# Side-chain changes in a minibinder against a GWxTD domain-containing protein

The target is a bacterial GWxTD domain-containing protein, possibly a single domain of it.

Target sequence: MPLRLSMLALVLVLAQSAPARGQDDASSFTTELGRAAVEFENDAIQLVAAYYYSQENHDSRWLLIEAAVTTEERTTIHRDAFRVVTPDGVEIPLASHARFRSDVERVRGLVQNASPTRHNIGSYFRRWRQEPFRFFRLPGTGTIQDDFVVDSDRTVLGDLFFASPTDAWANGTYTLVVELEGLRALVPIELD

Starting binder sequence: MIIVLNVKDADEVSEFLQKFLKKEIDFYRISSDEYIAEYYEDGEEKTIYVYKKDGLYVAKFVN

Predicted structure:
């Protein structure tokens, strides 16, 4: 009997390495707000993403997603909570400020080109206090900070940048993930 | 050198330092009242320590 239990435990360990299926439940909390705008909202967290420029105009290196986040309970969210999952299941973290800074002229051009397609994602939130993300700052435009605080009265919003490890962004369904202990939000990002 | 700034917020400190030095500035918040500005001059990284005291920002050049 002990040998069979040991082999069963080994099989269970291997089975637990398979990808989780929790994403099916995320669709019940997701609302399409427009052609390239989507919301995830449950009792704990609200996440809105807009990607009107990036839907059809992906820079080969940089993916720009406009995002806004709030939570019911006061929460400190670190930049490490953000990632994008590719259609093939590759997880790409939020770019570091150093990576953004090293390519700042390209990113400055991207931001300028995206300007006419900006979406008022703050309009989907009832919270009146809106503050910018400080993960990415062009030189001389303000402070850089790796975390922010949100609560039921405060929304943080702005640009998120992801750097492709292959200098390409294939068409398909990506997932923007915001995840920290006790909180998880997922929104689909459709790149054409 | 020490510069004392009476500005609205830390973002204005970042703007001032960039204009003053004529160099691109990365301005990091390291605590509630402390900041580090970084820039390059002649291939060397330079650092400015900034702290907020009594409603003013004090920039200390560490050269």
């Amino acid at each position: 009997m002990p040998l069979r239990l040991s082999m069963l435990a080994l099989v269970l360990v291997l089975a637990q390495s398979a990808p989780a299926r929790g994403q099916d439940d995320a669709s019940s909390f997701t609302t399409e707000l427009g052609r390239a705008a989507v919301e995830f909202e449950n009792d704990a967290i609200q996440l809105v993403a807009a990607y009107y420029y990036s839907q059809e105009n992906h820079d080969s290196r940089w993916l720009l997603i406009e995002a806004a986040v709030t939570t019911e309970e006061r929460t400190t969210i670190h930049r490490d909570a953000f990632r994008v999952v590719t259609p093939d299941g590759v997880e790409i973290p939020l770019a570091s400020h150093a990576r953004f800074r090293s390519d700042v002229e390209r990113v400055r051009g991207l931001v300028q080109n995206a300007s006419p397609t900006r979406h008022n994602i703050g309009s989907y939130f009832r919270r009146w206090r809106q503050e910018p993300f400080r993960f990415f700052r062009l030189p001389g435009t303000g402070t850089i900070q790796d975390d922010f605080v949100v609560d039921s009265d405060r929304t943080v919003l702005g640009d998120l940048f992801f750097a492709s490890p292959t200098d390409a962004w294939a068409n398909g369904t990506y997932t923007l993930v915001v995840e920290l202990e006790g909180l998880r939000a997922l929104v689909p990002i459709e790149l054409d | 050198m020490i510069i004392v700034l009476n500005v609205k917020d830390a973002d204005e400190v970042s703007e001032f330092l960039q204009k003053f030095l004529k160099k691109e500035i990365d301005f990091y918040r390291i605590s509630s009242d402390e900041y580090i500005a970084e820039y390059y001059e002649d291939g060397e990284e330079k650092t400015i320590y900034v702290y907020k005291k009594d409603g003013l920002y004090v920039a200390k050049f560490v050269n």

All structures and outcomes described here are computed predictions that have not been verified by measurement.

## 1. Aspartate 26 to tryptophan

In the starting design, the initial reference, binder Asp26 lies in strand 2 and forms a salt bridge with target Arg101. The change to tryptophan is likely an improvement, and this variant becomes the reference. Trp26 rests against target Arg101, Val104 and Pro139, suggesting that broad packing across this helix and loop outweighs the charge pair.

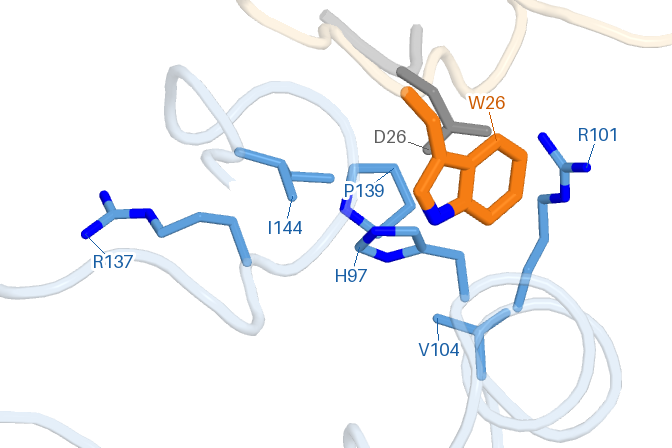
Aspartate 26 (gray) to tryptophan (orange), with target residues in blue, including Arg101, Val104 and Pro139. Throughout, dashed lines are the polar contacts of just the one model drawn; the description keeps to bonds found in a majority of the models.

## 2. Tyrosine 28 to alanine and glutamate 45 to glutamine

Binder Tyr28, in strand 2, contacts target His97 and Ile144, while binder Glu45, in strand 4, pairs with target Arg101. Once they become alanine and glutamine, the binder is predicted to grip far more loosely than the reference, which is retained. Ala28 keeps only the Ile144 contact, and Gln45 just grazes Arg101. The missing ring, the missing charge or both could be responsible.

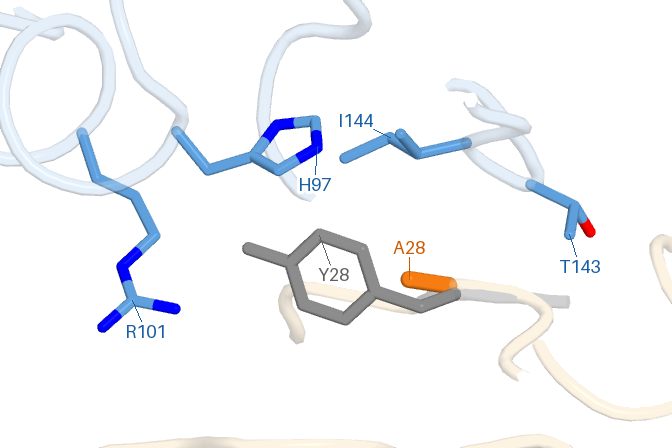
Tyrosine 28 to alanine, with target His97, Arg101, Thr143 and Ile144.

## 3. Phenylalanine 27 to leucine

Binder Phe27, in strand 2, lies against target Thr143 and shares a backbone hydrogen bond with target Ile144. With leucine here, the modelled complex appears more stable than the reference, and the change is carried forward. Leu27 makes the same contacts, so these do not explain the gain. Nearby adjustments may contribute, including a new hydrogen bond from binder Tyr28 to target Arg101.

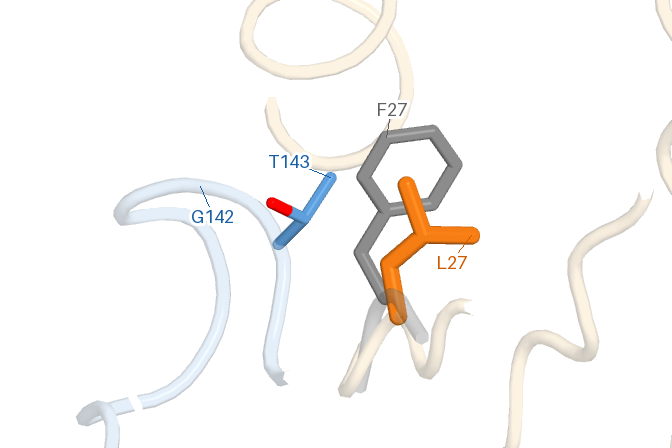
Phenylalanine 27 to leucine, beside target Gly142 and Thr143.

## 4. Glutamine 18 to histidine

Binder Gln18, in helix 1, touches target Gly140 and hydrogen-bonds to its backbone. Histidine is predicted to render the binder far less potent than the reference and is not adopted. His18 still meets Gly140 but lacks the hydrogen bond, probably because the rigid ring cannot place a donor where the flexible amide does.

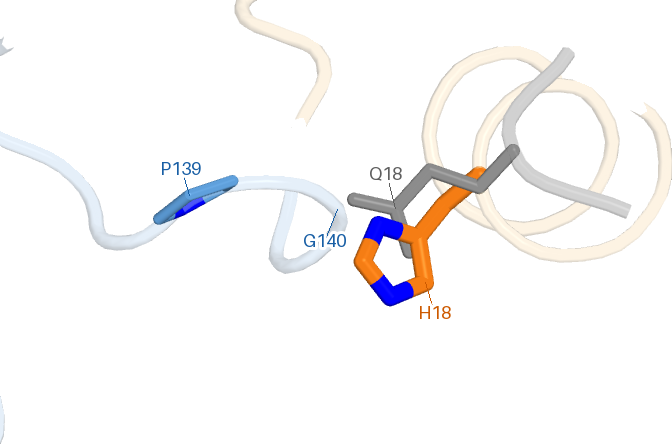
Glutamine 18 to histidine, beside target Pro139 and Gly140.

## 5. Tyrosine 28 to methionine

Binder Tyr28 now hydrogen-bonds to target Arg101 as well as contacting target His97 and Ile144. The computed effect of methionine is a reduction in binding, so the reference stands. Met28 preserves the packing but not the hydrogen bond, and binder Asp11 and Leu27 lose some contact with the target loop. A hydrophobic chain seems to supply only part of what tyrosine's ring and hydroxyl offer.

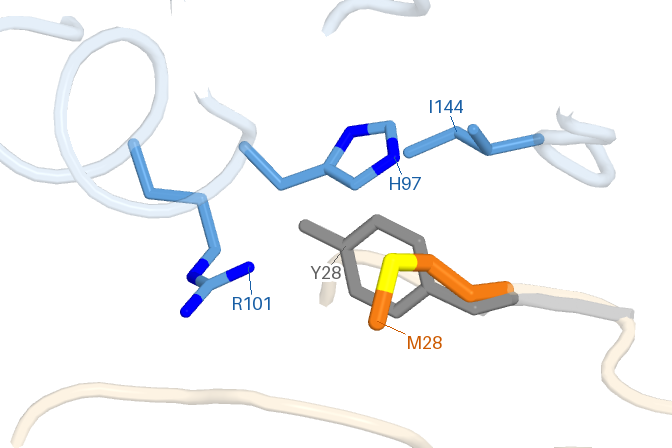
Tyrosine 28 to methionine, with target His97, Arg101 and Ile144.

## 6. Arginine 29 to leucine

Binder Arg29, in strand 2, pairs backbone to backbone with target Ile144. With leucine, predicted target engagement is comparable to that of the reference, which stays in place. Leu29 keeps the hydrogen bond and adds contact with target Gln145, while binder Asp11 and Leu27 give up some loop contacts. The position probably tolerates the change because its main interaction does not involve the side chain.

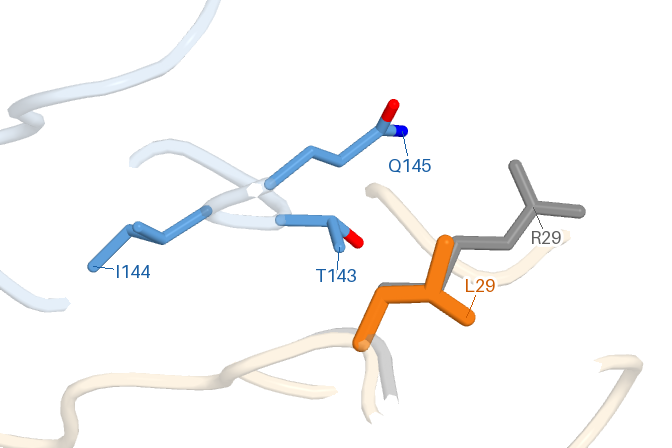
Arginine 29 to leucine, with target Thr143, Ile144 and Gln145.

## 7. Tryptophan 26 to aspartate

In the reference, binder Trp26 covers target Arg101, Val104, Pro139 and Ile144. Returning it to aspartate is likely a large setback, and tryptophan is kept. Asp26 regains the Arg101 salt bridge and hydrogen-bonds to target His97, but no longer reaches Val104 or Pro139. As in variant 1, polar contacts appear to be worth less here than a large nonpolar surface.

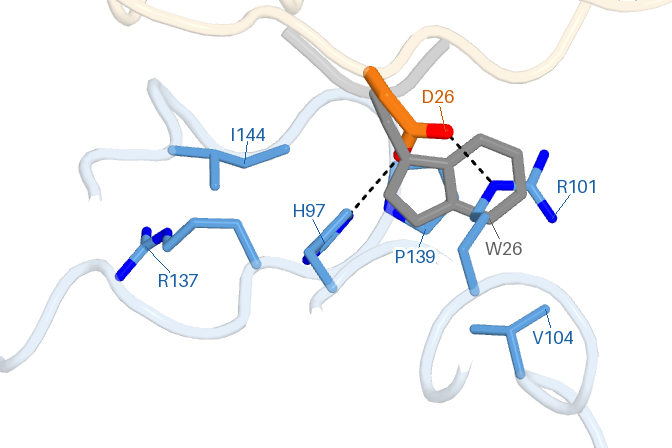
Tryptophan 26 to aspartate, with target residues including His97, Arg101, Val104 and Pro139.

## 8. Glutamine 18 to asparagine

Binder Gln18, which hydrogen-bonds to the backbone of target Gly140, is shortened by one methylene group. Once asparagine is in place, the binder is expected to hold the target more loosely than the reference does, and the change is dropped. Asn18 touches Gly140 without bonding to it, which suggests that the amide needs glutamine's reach.

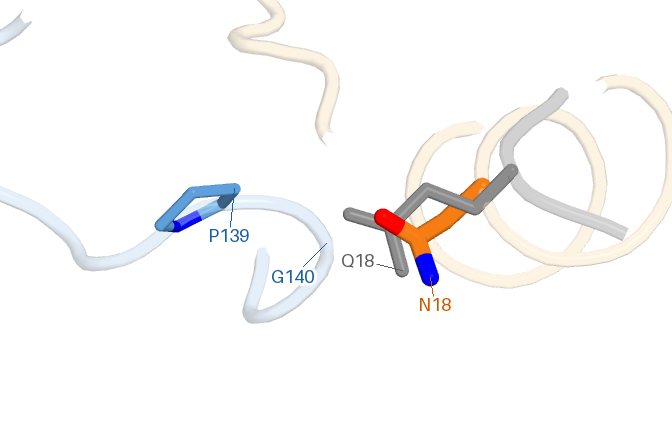
Glutamine 18 to asparagine, beside target Pro139 and Gly140.

## 9. Leucine 27 to threonine and tyrosine 40 to aspartate

Binder Leu27 contacts target Thr143 and the backbone of target Ile144, and binder Tyr40, in strand 3, leans on target Arg101. Carrying threonine and aspartate, the modelled complex appears about as stable as the reference, and neither change is kept. Thr27 retains leucine's contacts, while binder Asp40 and Glu38 gain salt bridges to Arg101. Binder Asp11 parts from target Gly142 and Thr143, so gains and losses may cancel.

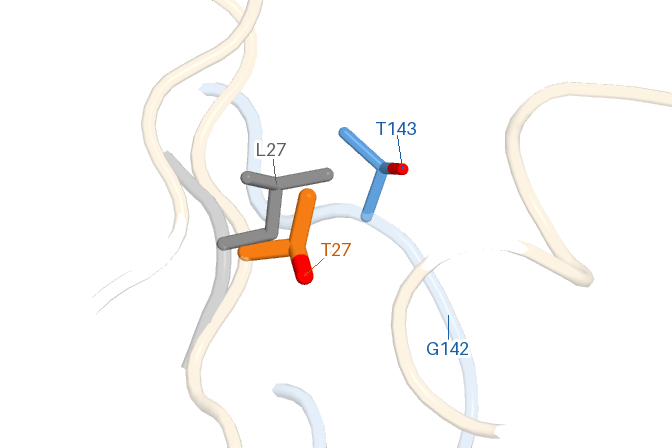
Leucine 27 to threonine, beside target Gly142 and Thr143.

## 10. Glutamine 18 to phenylalanine

Binder Gln18, the hydrogen-bond partner of target Gly140, is exchanged for a nonpolar aromatic residue. Phenylalanine is predicted to make the binder less potent, leaving the reference unchanged. Phe18 rests on Gly140, but its ring cannot replace the amide as a donor. Histidine and asparagine lose the same bond, making it the likely common cause.

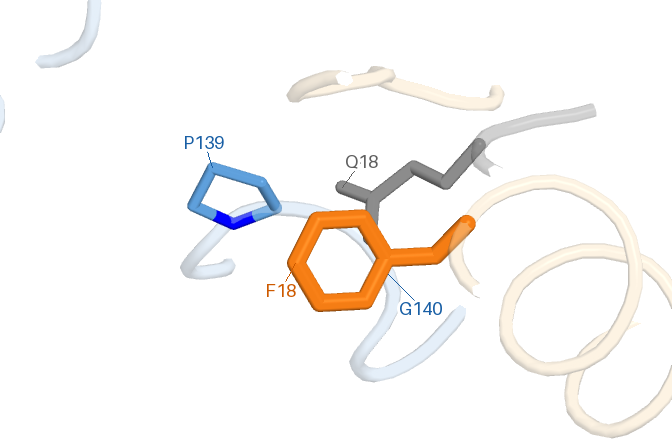
Glutamine 18 to phenylalanine, beside target Pro139 and Gly140.

## 11. Glutamine 18 to aspartate and isoleucine 25 to proline

Binder Gln18 and the main chain of binder loop residue Ile25 both hydrogen-bond to the backbone of target Gly140. The computed effect of aspartate and proline together is a large reduction in binding, and the reference is retained. The variant cannot be placed reliably on the target, so its contacts are unknown. Aspartate's side chain and proline's backbone both lack a donor, which could leave Gly140 without partners.

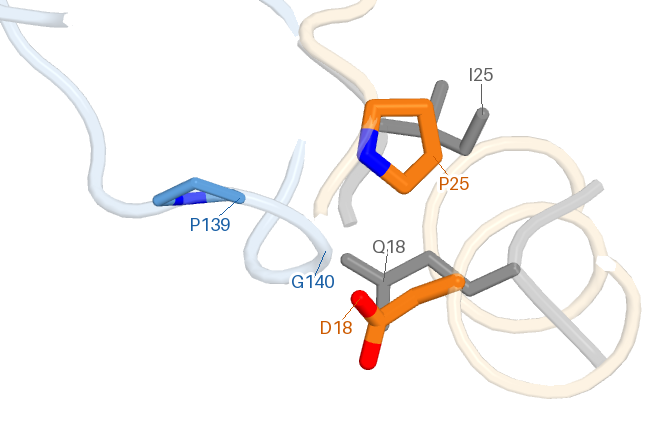
Glutamine 18 to aspartate and isoleucine 25 to proline, with target Pro139 and Gly140.

## 12. Tryptophan 26 to isoleucine

Binder Trp26 spans target Arg101, Val104, Pro139 and Ile144. With isoleucine, predicted engagement falls far below that of the reference, and the change is discarded. No dependable bound arrangement emerges. Hydrophobicity alone seems insufficient, perhaps because a short, branched chain cannot cover the same surface as an indole.

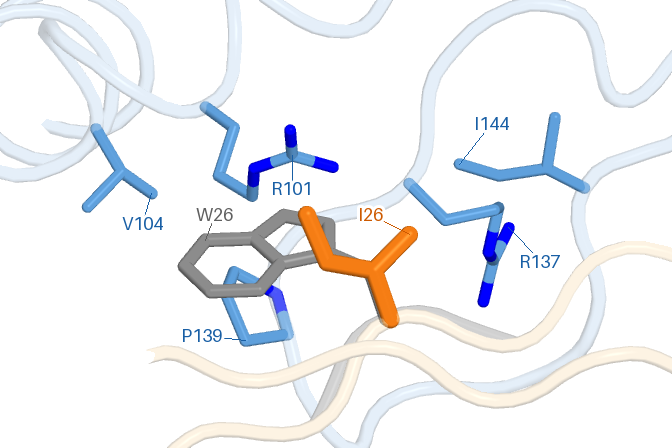
Tryptophan 26 to isoleucine, with target residues including Arg101, Val104, Pro139 and Ile144.

## 13. Glutamate 24 to isoleucine and tryptophan 26 to tyrosine

Binder loop residue Glu24 forms a salt bridge with target Arg108, sits near the like-charged target Glu105, and touches target Pro139, part of the patch under binder Trp26. Changing them to isoleucine and tyrosine, respectively, is likely a major setback, and the reference stands. The binding geometry is too uncertain to assign contacts. Removing the acid and shrinking the ring are both plausible causes and cannot be separated.

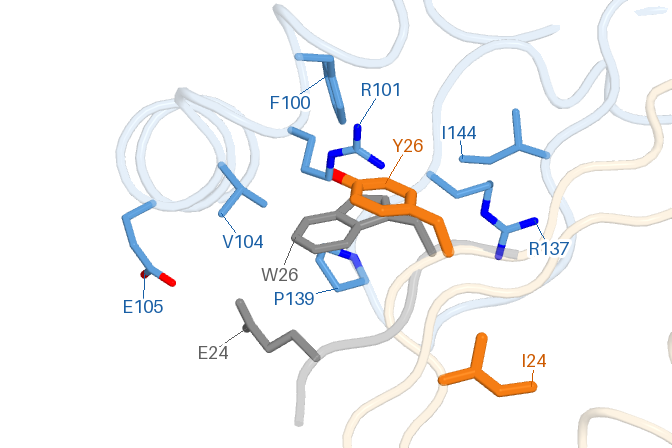
Glutamate 24 to isoleucine and tryptophan 26 to tyrosine, with target residues including Arg101, Val104, Glu105 and Pro139.

## 14. Glutamate 24 to aspartate and isoleucine 25 to valine

Binder Glu24 contacts target Arg108 and Pro139, and binder Ile25 bonds through its backbone to target Gly140. Once they are shortened to aspartate and valine, the binder is predicted to grip more tightly, and this variant becomes the reference. Both positions keep their contacts, the acid remains near target Glu105, and binder Gln18 newly touches Pro139. Smaller side chains may let the loop settle better, but neither change can be credited alone.

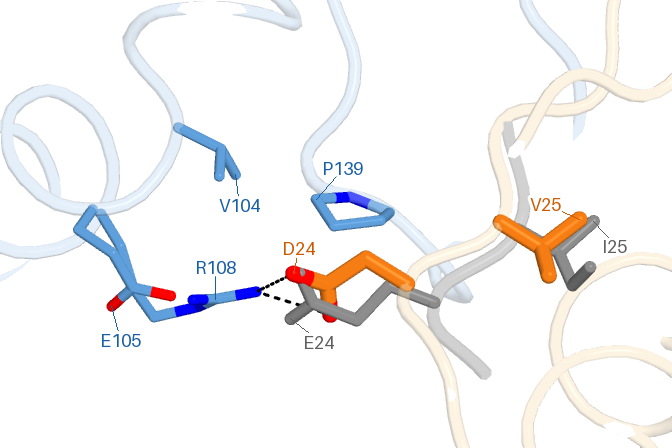
Glutamate 24 to aspartate and isoleucine 25 to valine, with target Val104, Glu105, Arg108 and Pro139.

## 15. Arginine 29 to glutamine

Binder Arg29 still meets target Ile144 through a backbone hydrogen bond. Carrying glutamine, the modelled complex appears about as stable as the reference, and arginine stays. Gln29 keeps that bond and adds another to target Gln145, while binder Gln18 and Leu27 lose some packing. As with leucine, reaching Gln145 seems to bring no net benefit.

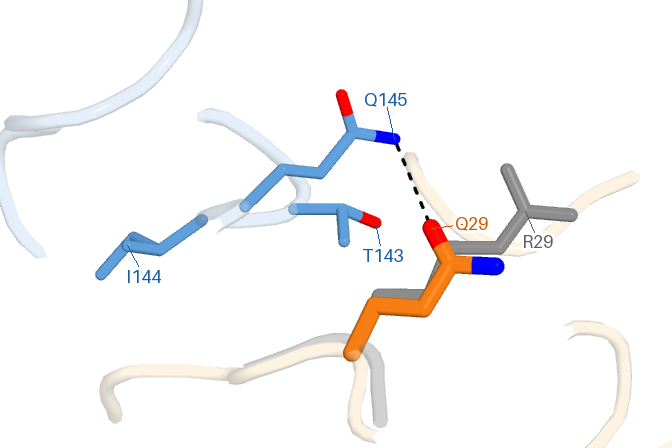
Arginine 29 to glutamine, with target Thr143, Ile144 and Gln145.

## 16. Alanine 10 to leucine and aspartate 11 to glutamate

In binder helix 1, Ala10 only brushes target Thr143, whereas Asp11 hydrogen-bonds to it, touches target Gly142 and forms a salt bridge with target Arg134. Leucine and glutamate together are expected to render the binder far less potent than the reference and are not adopted. Leu10 remains marginal, and Glu11 keeps only the salt bridge. The longer acid may fit the loop poorly, but variant 9 loses the same contacts at no net cost, so leucine's bulk could also matter.

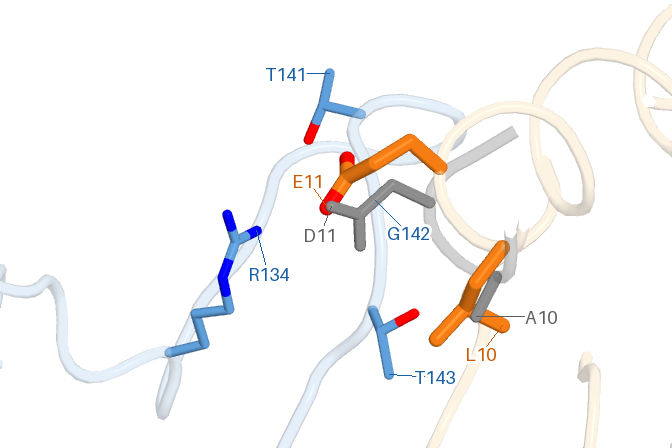
Alanine 10 to leucine and aspartate 11 to glutamate, with target Arg134, Thr141, Gly142 and Thr143.

## Final design and target preferences

The best design is variant 14, which differs from the start at Asp24, Val25, Trp26 and Leu27. It is predicted to bind far better than the starting design, with a confidently modelled interface.

Final binder sequence: MIIVLNVKDADEVSEFLQKFLKKDVWLYRISSDEYIAEYYEDGEEKTIYVYKKDGLYVAKFVN

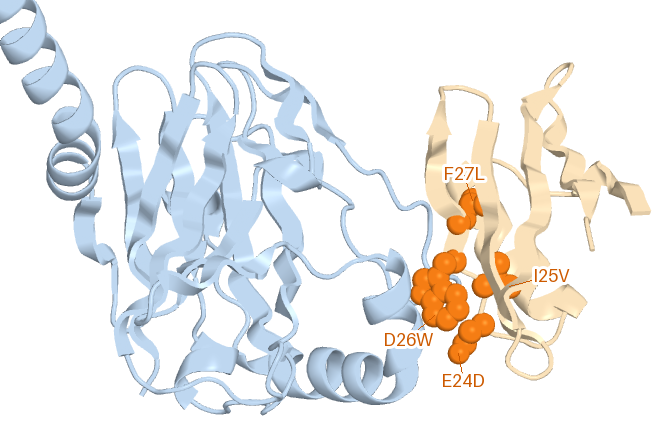
The final complex, with the target pale blue, the binder pale orange and side chains that differ from the start as orange spheres.

The predictions favor a binder that follows the target loop from Pro139 to Ile144, using backbone hydrogen bonds from binder positions 25, 27 and 29, while covering the helical surface around target Arg101. On the binder, they favor tryptophan at 26 to bridge helix and loop, tyrosine at 28 for packing plus a hydrogen bond, and glutamine at 18 to reach the backbone of target Gly140. Aspartates at binder positions 11 and 24, facing target Arg134 and Arg108, and valine at 25 are also favored, though only on the evidence of paired changes. Leucine is preferred to phenylalanine at binder position 27, while 29 accepts charged, polar or nonpolar side chains.

The predictions argue against smaller side chains at binder position 26, removal of the tyrosine ring at 28, and residues at 18 that forfeit the hydrogen bond. They also suggest caution with proline at 25, a nonpolar residue at 24, a neutral one at 45 and larger ones at 10 and 11, although none of these is tested alone.